# Tuning a minibinder against a streptococcal DUF4176 protein

The target was a DUF4176 domain-containing protein from Streptococcus.

Target sequence: MKEEQMILFARALSRCNLSEKDQEVLTVVAMTLSGHPDVFRACYIAFMNDEPSYHYHPMIGAPLEFFYEKELVRIRRLQEEVILPRSLFIQYASYVDLCLSRIYPLGSVVELDRELLPKDLVESFESEQMDFFVVLSGRRVDLANGHYVDYIGHGYPFGLRFDTSPLFLSNLFIKRVVSEGYSDTVDEHYCQEALRKDYLDAGLISSVYAEEEVNED

Starting minibinder sequence: MTRAQRRLLRALRRRLRRLKREYRRLRRSGDNSPGAFYRKFQLRAQIRLLKNKIKYLEAVFRRSR

The two are predicted to dock like this:
Amino acid sequence: MKEEQMILFARALSRCNLSEKDQEVLTVVAMTLSGHPDVFRACYIAFMNDEPSYHYHPMIGAPLEFFYEKELVRIRRLQEEVILPRSLFIQYASYVDLCLSRIYPLGSVVELDRELLPKDLVESFESEQMDFFVVLSGRRVDLANGHYVDYIGHGYPFGLRFDTSPLFLSNLFIKRVVSEGYSDTVDEHYCQEALRKDYLDAGLISSVYAEEEVNED
Amino acid sequence: MTRAQRRLLRALRRRLRRLKREYRRLRRSGDNSPGAFYRKFQLRAQIRLLKNKIKYLEAVFRRSR
Repeated sequence: MKEEQMILFARALSRCNLSEKDQEVLTVVAMTLSGHPDVFRACYIAFMNDEPSYHYHPMIGAPLEFFYEKELVRIRRLQEEVILPRSLFIQYASYVDLCLSRIYPLGSVVELDRELLPKDLVESFESEQMDFFVVLSGRRVDLANGHYVDYIGHGYPFGLRFDTSPLFLSNLFIKRVVSEGYSDTVDEHYCQEALRKDYLDAGLISSVYAEEEVNED
Repeated sequence: MTRAQRRLLRALRRRLRRLKREYRRLRRSGDNSPGAFYRKFQLRAQIRLLKNKIKYLEAVFRRSR
């Protein structure tokens, strides 16, 4: 985990109404979640599905336990526990994602989680005997409403064509990274400054964490 | 604004209205399945990007007289 990402996350977390002790525990939890995207995704999907809990029991390292109560989320690690209102847990997850999640390079190929896709899309992939692969061409696209879309991509192997439509993705829909695209220090600087720091300062969050009605006029 | 520019904007606005209707239908349906969540996520992004595109083109077409 890069130090500048953790400094940015600490700044984000300081804006929450949390004790210093709770911030310390939540920072350690955030390091685990960001280091294990599959765990972060599963934890949040369980939360969205109103499951009673989610448990992460690694072979090495401390277990994490999440208990999803009516208006509260209880997070337990070792002998420590943090209790958050649901709205604050959502905000916390949005900051973990914004500040700490990997931003895959342009041209990366990702596999979608078929369990989260509508039947017609799943059937279209399966009828062609295709994997659920998407080539990423856009990252953290600002929607000009306080939210961004994590990725824009197109189905592999077709890519961008006149007869294909882009797919809009969040990290929650991505099961794994099949192949990472090209990245160097130019890309790392762009991600840290433009896609993380500037977005935090502008108050942007991923649209997956902030559902808003499209009821203008 | 040219005739072609007016036709383009009208077509985009029609598409925007269709997307908004579909999104409202899904929200009102009460379908909370993962597939419905994915579809609503797609529609929110499509709607916002199309709105932004229309605003951009309106500004550009106004300047080009």

Every structure and binding outcome described here was predicted by computation rather than measured.

## Trial 1: A45→V

As a variant of the starting design, A45→V was predicted to be a stronger binder, and it became the running best. On the binder's second helix, alanine had reached only the target's F168. Valine kept that contact and added L143 and V149, suggesting that its branched side chain filled spare room in a hydrophobic patch. Elsewhere, binder N32 picked up a hydrogen bond to target D50.

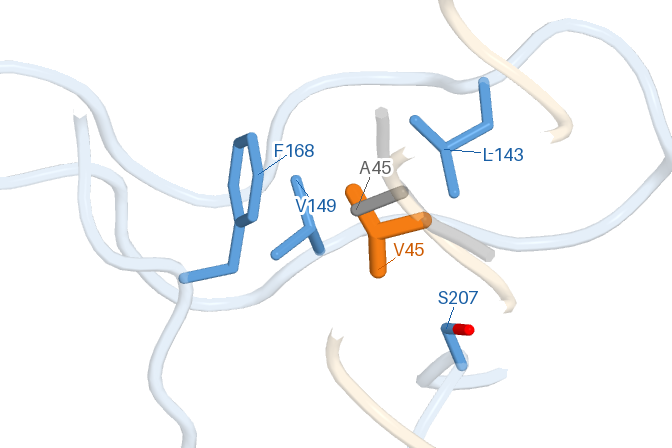
A45→V, with the old side chain in gray, the new one in orange, and target residues including L143, V149 and F168 in blue. Only one of the repeated predictions is pictured each time, with dashes for its possible hydrogen bonds; the text counts only contacts that most of the models share.

## Trial 2: R48→Q

Swapped into the running best, R48→Q boosted predicted binding and was kept. Both side chains lay against the target's L143 and N145 from the second helix, but glutamine also hydrogen-bonded to N145. Amides can both donate and accept hydrogen bonds, and pairing them probably accounted for the gain.

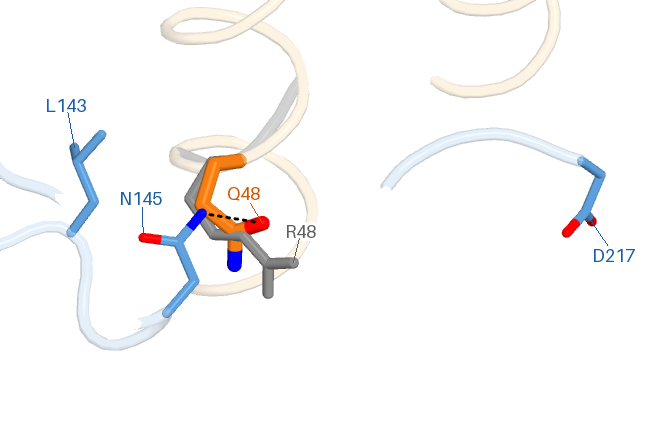
R48→Q beside target residues L143, N145 and D217.

## Trial 3: K20→Y

With K20→Y, the modelled interface was about as good as that of the running best, so the mutation was set aside. Lysine, on the first helix, had no lasting contact with the target. Tyrosine rested on the target's V214, N215 and E216 and hydrogen-bonded to the N215 backbone. Why these additions brought no benefit was unclear.

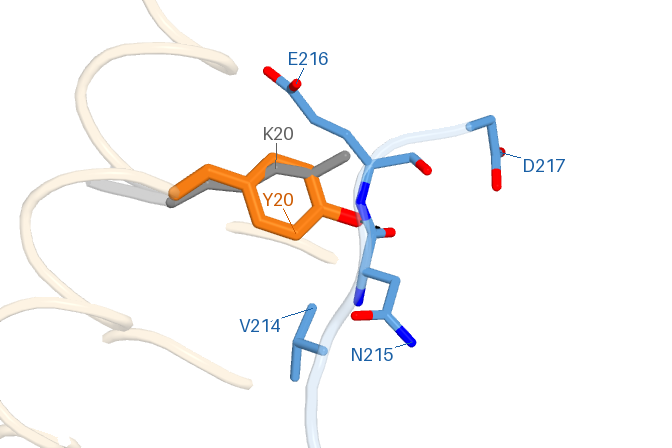
K20→Y with target residues V214 through D217.

## Trial 4: R44→I

The predicted effect of R44→I was unfavorable for binding, and arginine stayed. From the second helix, it had hydrogen-bonded to the backbone of target S207 and leaned on A210, whereas isoleucine only grazed V214. A short hydrocarbon side chain has neither arginine's reach nor its polar tip, which may explain the loss.

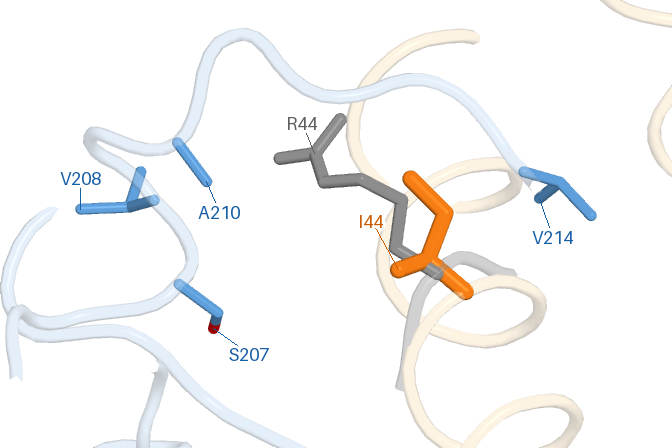
R44→I near target residues S207, A210 and V214.

## Trial 5: N32→K + Y38→F

Predicted affinity went up with N32→K + Y38→F, and both mutations were carried forward. In the binder's loop, lysine replaced asparagine's hydrogen bond to target D50 with a salt bridge. On the second helix, phenylalanine kept tyrosine's contacts with target L117, P118, L121 and F173 and added L169. Either the charge pairing or the removal of a hydroxyl from greasy surroundings could have helped, but neither was tested alone.

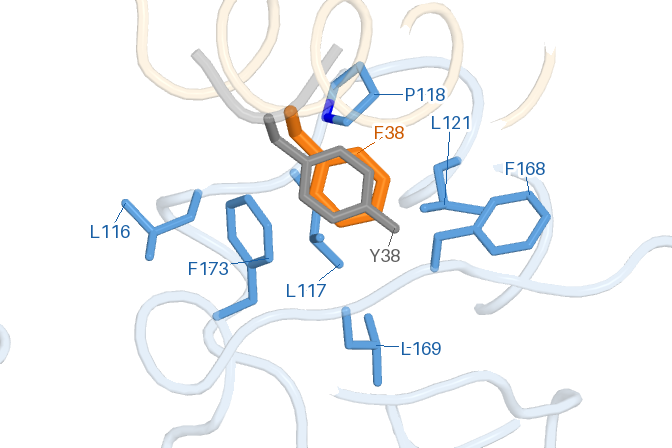
Y38→F among target residues L117, P118, L121, L169 and F173.

## Trial 6: Y23→K + Q42→I

Following Y23→K + Q42→I, the modelled complex showed severely impaired binding, and the pair was dropped. On the first helix, lysine traded tyrosine's glancing contacts with target E212 and V214 for a salt bridge to E216. On the second, isoleucine still touched target F168 but lacked glutamine's hydrogen bond to its backbone. Leaving that backbone group without a partner is a plausible cause, though the mutation at position 23 may have contributed.

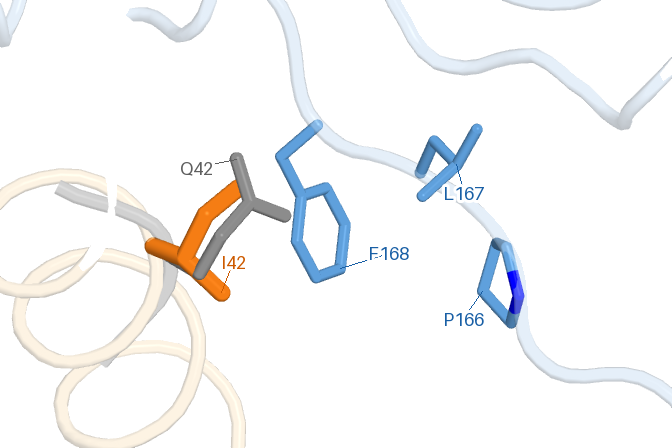
Q42→I alongside target residues P166, L167 and F168.

## Trial 7: F37→M + F41→L

The F37→M + F41→L variant was predicted to bind about as well as the running best, which stayed in place. Both second-helix positions gave up contacts. Methionine kept target M48 but lost F173 and V208, while leucine kept L169, F173 and S207 but lost V149, F168 and V208. Apparently this largely hydrophobic surface could accept nonaromatic side chains in place of the rings.

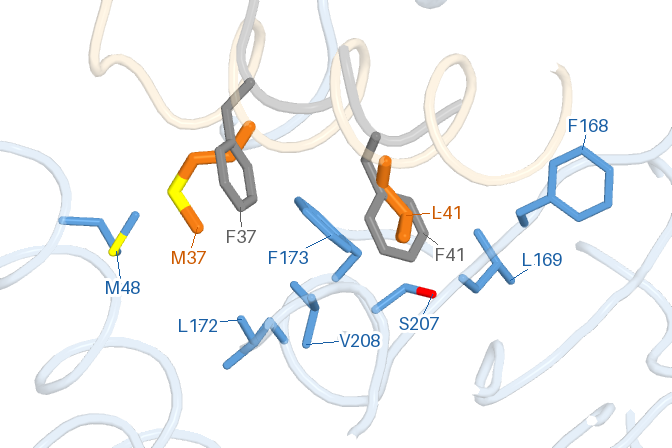
F37→M + F41→L facing target residues M48, F168, L169, F173 and V208.

## Trial 8: K20→V + L26→I + F37→M + F41→L

Introduced into the running best, K20→V + L26→I + F37→M + F41→L strengthened predicted binding, and all four were adopted. Valine settled against target N215 and E216, where lysine had only brushed N215 and D217. Nearby, binder L16 and R17 gained contact with target E216, and binder R24 hydrogen-bonded to the backbone of target V214. Position 26 had no consistent target contact before or after. Binder M37 again met target M48, and binder L41 sat against target L169, F173, S207 and V208.

Since the mutations at 37 and 41 had been neutral as a pair, the first-helix mutations probably tipped the balance, perhaps by fitting that helix against the target's C-terminal tail. Their individual roles were not separated.

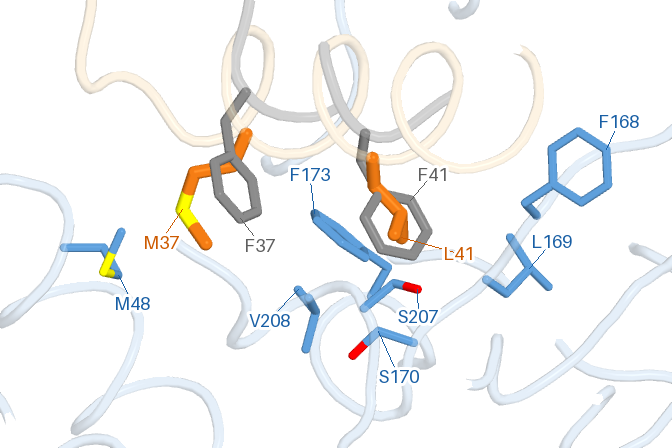
F37→M + F41→L with target residues M48, L169, F173, S207 and V208.

## Trial 9: L41→F

The interface computed for L41→F was worse than that of the running best, so leucine remained. The restored ring kept leucine's partners and added target V149, F168 and S170. Meanwhile, binder R27 lost its hydrogen bond to the backbone of target E211 and its salt bridge with E213. In this version of the binder, extra bulk at 41 may have come at the expense of the hold on the tail.

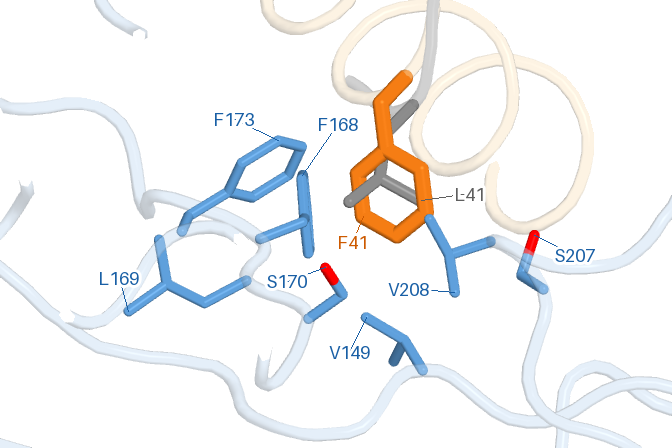
L41→F among target residues V149, F168, L169, S170 and F173.

## Trial 10: R44→L

R44→L had a strongly unfavorable effect on predicted binding and was discarded. Arginine had been touching target A210 and hydrogen-bonding to the backbone of E212. Leucine merely skimmed S207, E212 and V214, and binder L41 lost contact with target S207 and V208. Together with the isoleucine result, this suggested that position 44 needed a long hydrogen-bond donor, even though its backbone partner varied between designs.

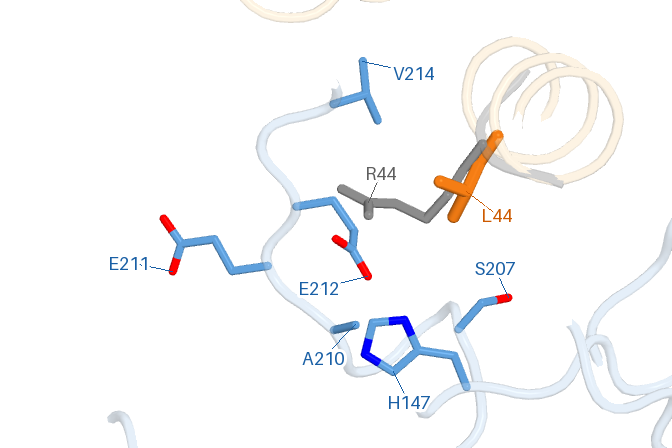
R44→L near target residues S207, A210, E212 and V214.

## Trial 11: L16→V + R17→K

Expected affinity stayed roughly flat with L16→V + R17→K, and neither mutation was kept. Both first-helix positions rested against target E216 before and after. These conservative swaps preserved a hydrophobic residue and a positive charge, which may have been why little changed.

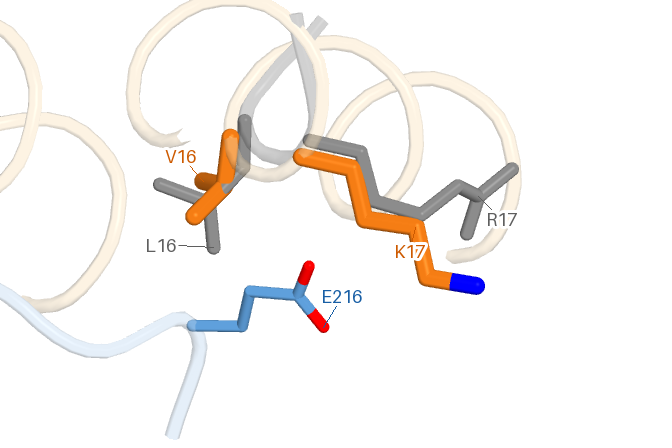
L16→V + R17→K next to target residue E216.

## Trial 12: R17→Y + R27→S

After R17→Y + R27→S, the complex showed essentially unchanged predicted binding, and the running best stood. Tyrosine took over arginine's contact with target E216. Serine gave up the links to target E211 and E213, while binder R24 gained a salt bridge to target E216. That bridge may have compensated, or R27 may have mattered less than trial 9 implied.

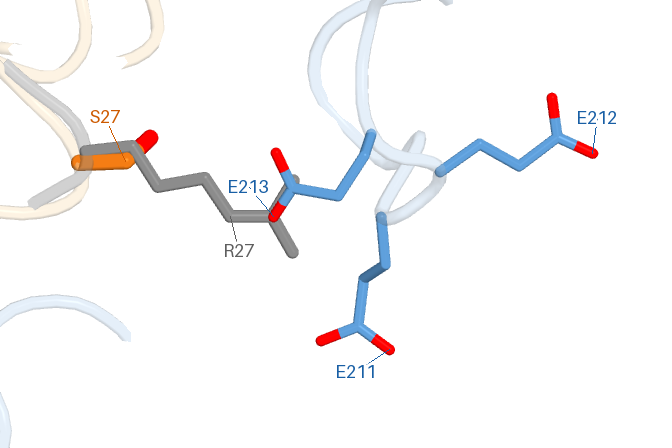
R27→S opposite target residues E211, E212 and E213.

## Trial 13: L41→K

As a variant of the running best, L41→K was predicted to be a far weaker binder and was rejected. Lysine held on to target F173 but lost L169, S207 and V208, and some first-helix contacts with the tail also disappeared. The likely problem was placing a charge in a mostly nonpolar site, where little would repay the cost of shedding its water.

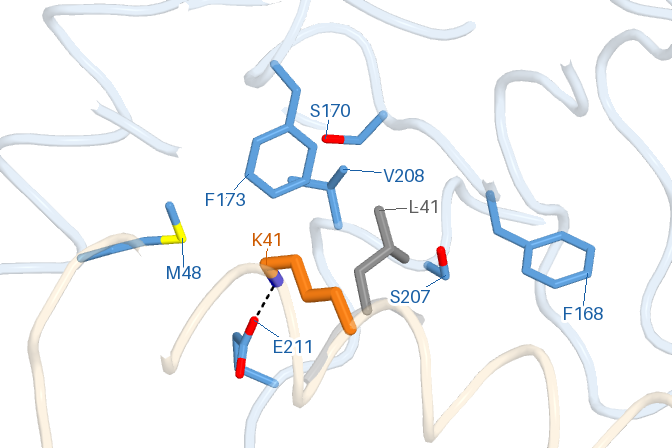
L41→K with target residues F168, F173, S207 and V208.

## Trial 14: R27→K + K32→R + P34→S + L41→F

Swapping in R27→K + K32→R + P34→S + L41→F impaired modelled binding, so none was retained. Lysine at 27 hydrogen-bonded to the backbone of target E212 instead of engaging E211 and E213. Arginine at 32 preserved the salt bridge to target D50, and serine at 34, near the start of the second helix, still met target L116, but both lost target N49. Phenylalanine again spread onto target V149, F168 and S170. It had been unfavorable alone in this same design, so the effects of the other mutations remained uncertain.

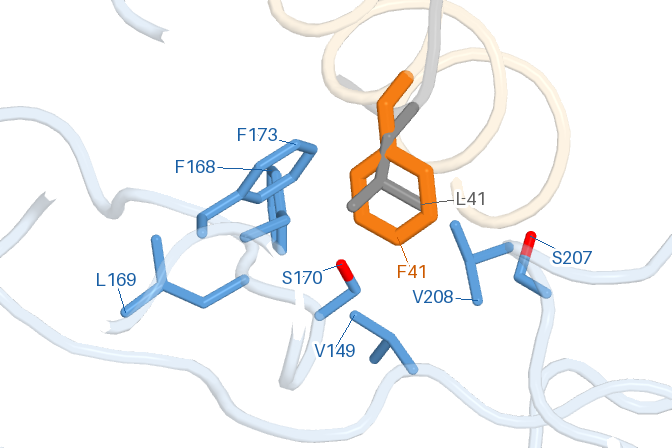
L41→F beside target residues V149, F168, S170, F173 and V208.

## Trial 15: Q48→Y

With Q48→Y, the predicted interface was far worse than that of the running best, and glutamine stayed. Tyrosine lay against target L143 and A144, giving up the hydrogen bond to N145. Arginine had lacked that bond too, supporting the idea that a modestly sized amide suited this spot.

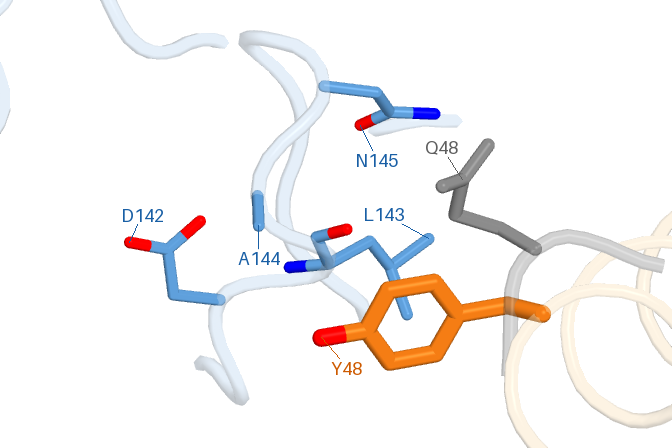
Q48→Y against target residues L143, A144 and N145.

## The overall best design

The best design came from trial 8 and was predicted to bind far better than the start. It carried K20→V + L26→I + N32→K + F37→M + Y38→F + F41→L + A45→V + R48→Q.

Final sequence: MTRAQRRLLRALRRRLRRLVREYRRIRRSGDKSPGAMFRKLQLRVQIQLLKNKIKYLEAVFRRSR

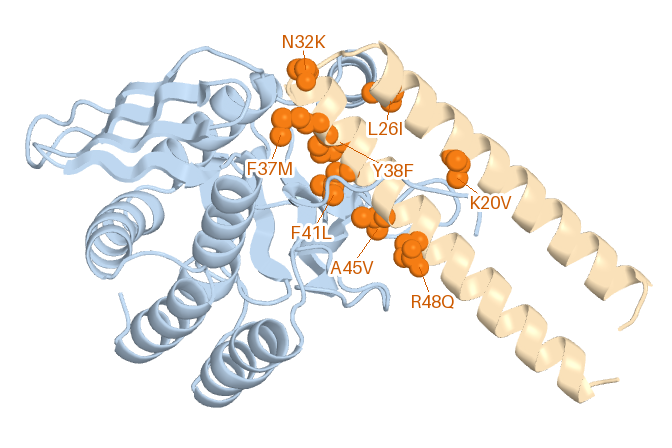
The final complex, with the target in pale blue, the binder in pale orange and side chains that differ from the start as orange spheres.

## What this target wants from a binder

The predictions favored a hydrophobic face on the binder's second helix: valine at 45 against target L143, V149 and F168, and leucine at 41 against target L169 and F173. Phenylalanine at 38 extended that face and was favored jointly with lysine at 32, opposite target D50.

Around this core, the models preferred polar side chains that could hydrogen-bond: glutamine at 48 for target N145, arginine at 44 for the target's backbone and, less certainly, glutamine at 42 for the backbone of target F168. The first helix lay along the target's acidic tail, with valine at 20 part of a favorable combination and some freedom at 16, 17 and 27.

The predictions argued against lysine at 41, phenylalanine there in the final background, branched hydrophobic residues at 44, tyrosine at 48, and Y23→K + Q42→I together. Touching more of the target was not enough: tyrosine at 20 and the restored phenylalanine at 41 both added contacts without improving predicted binding.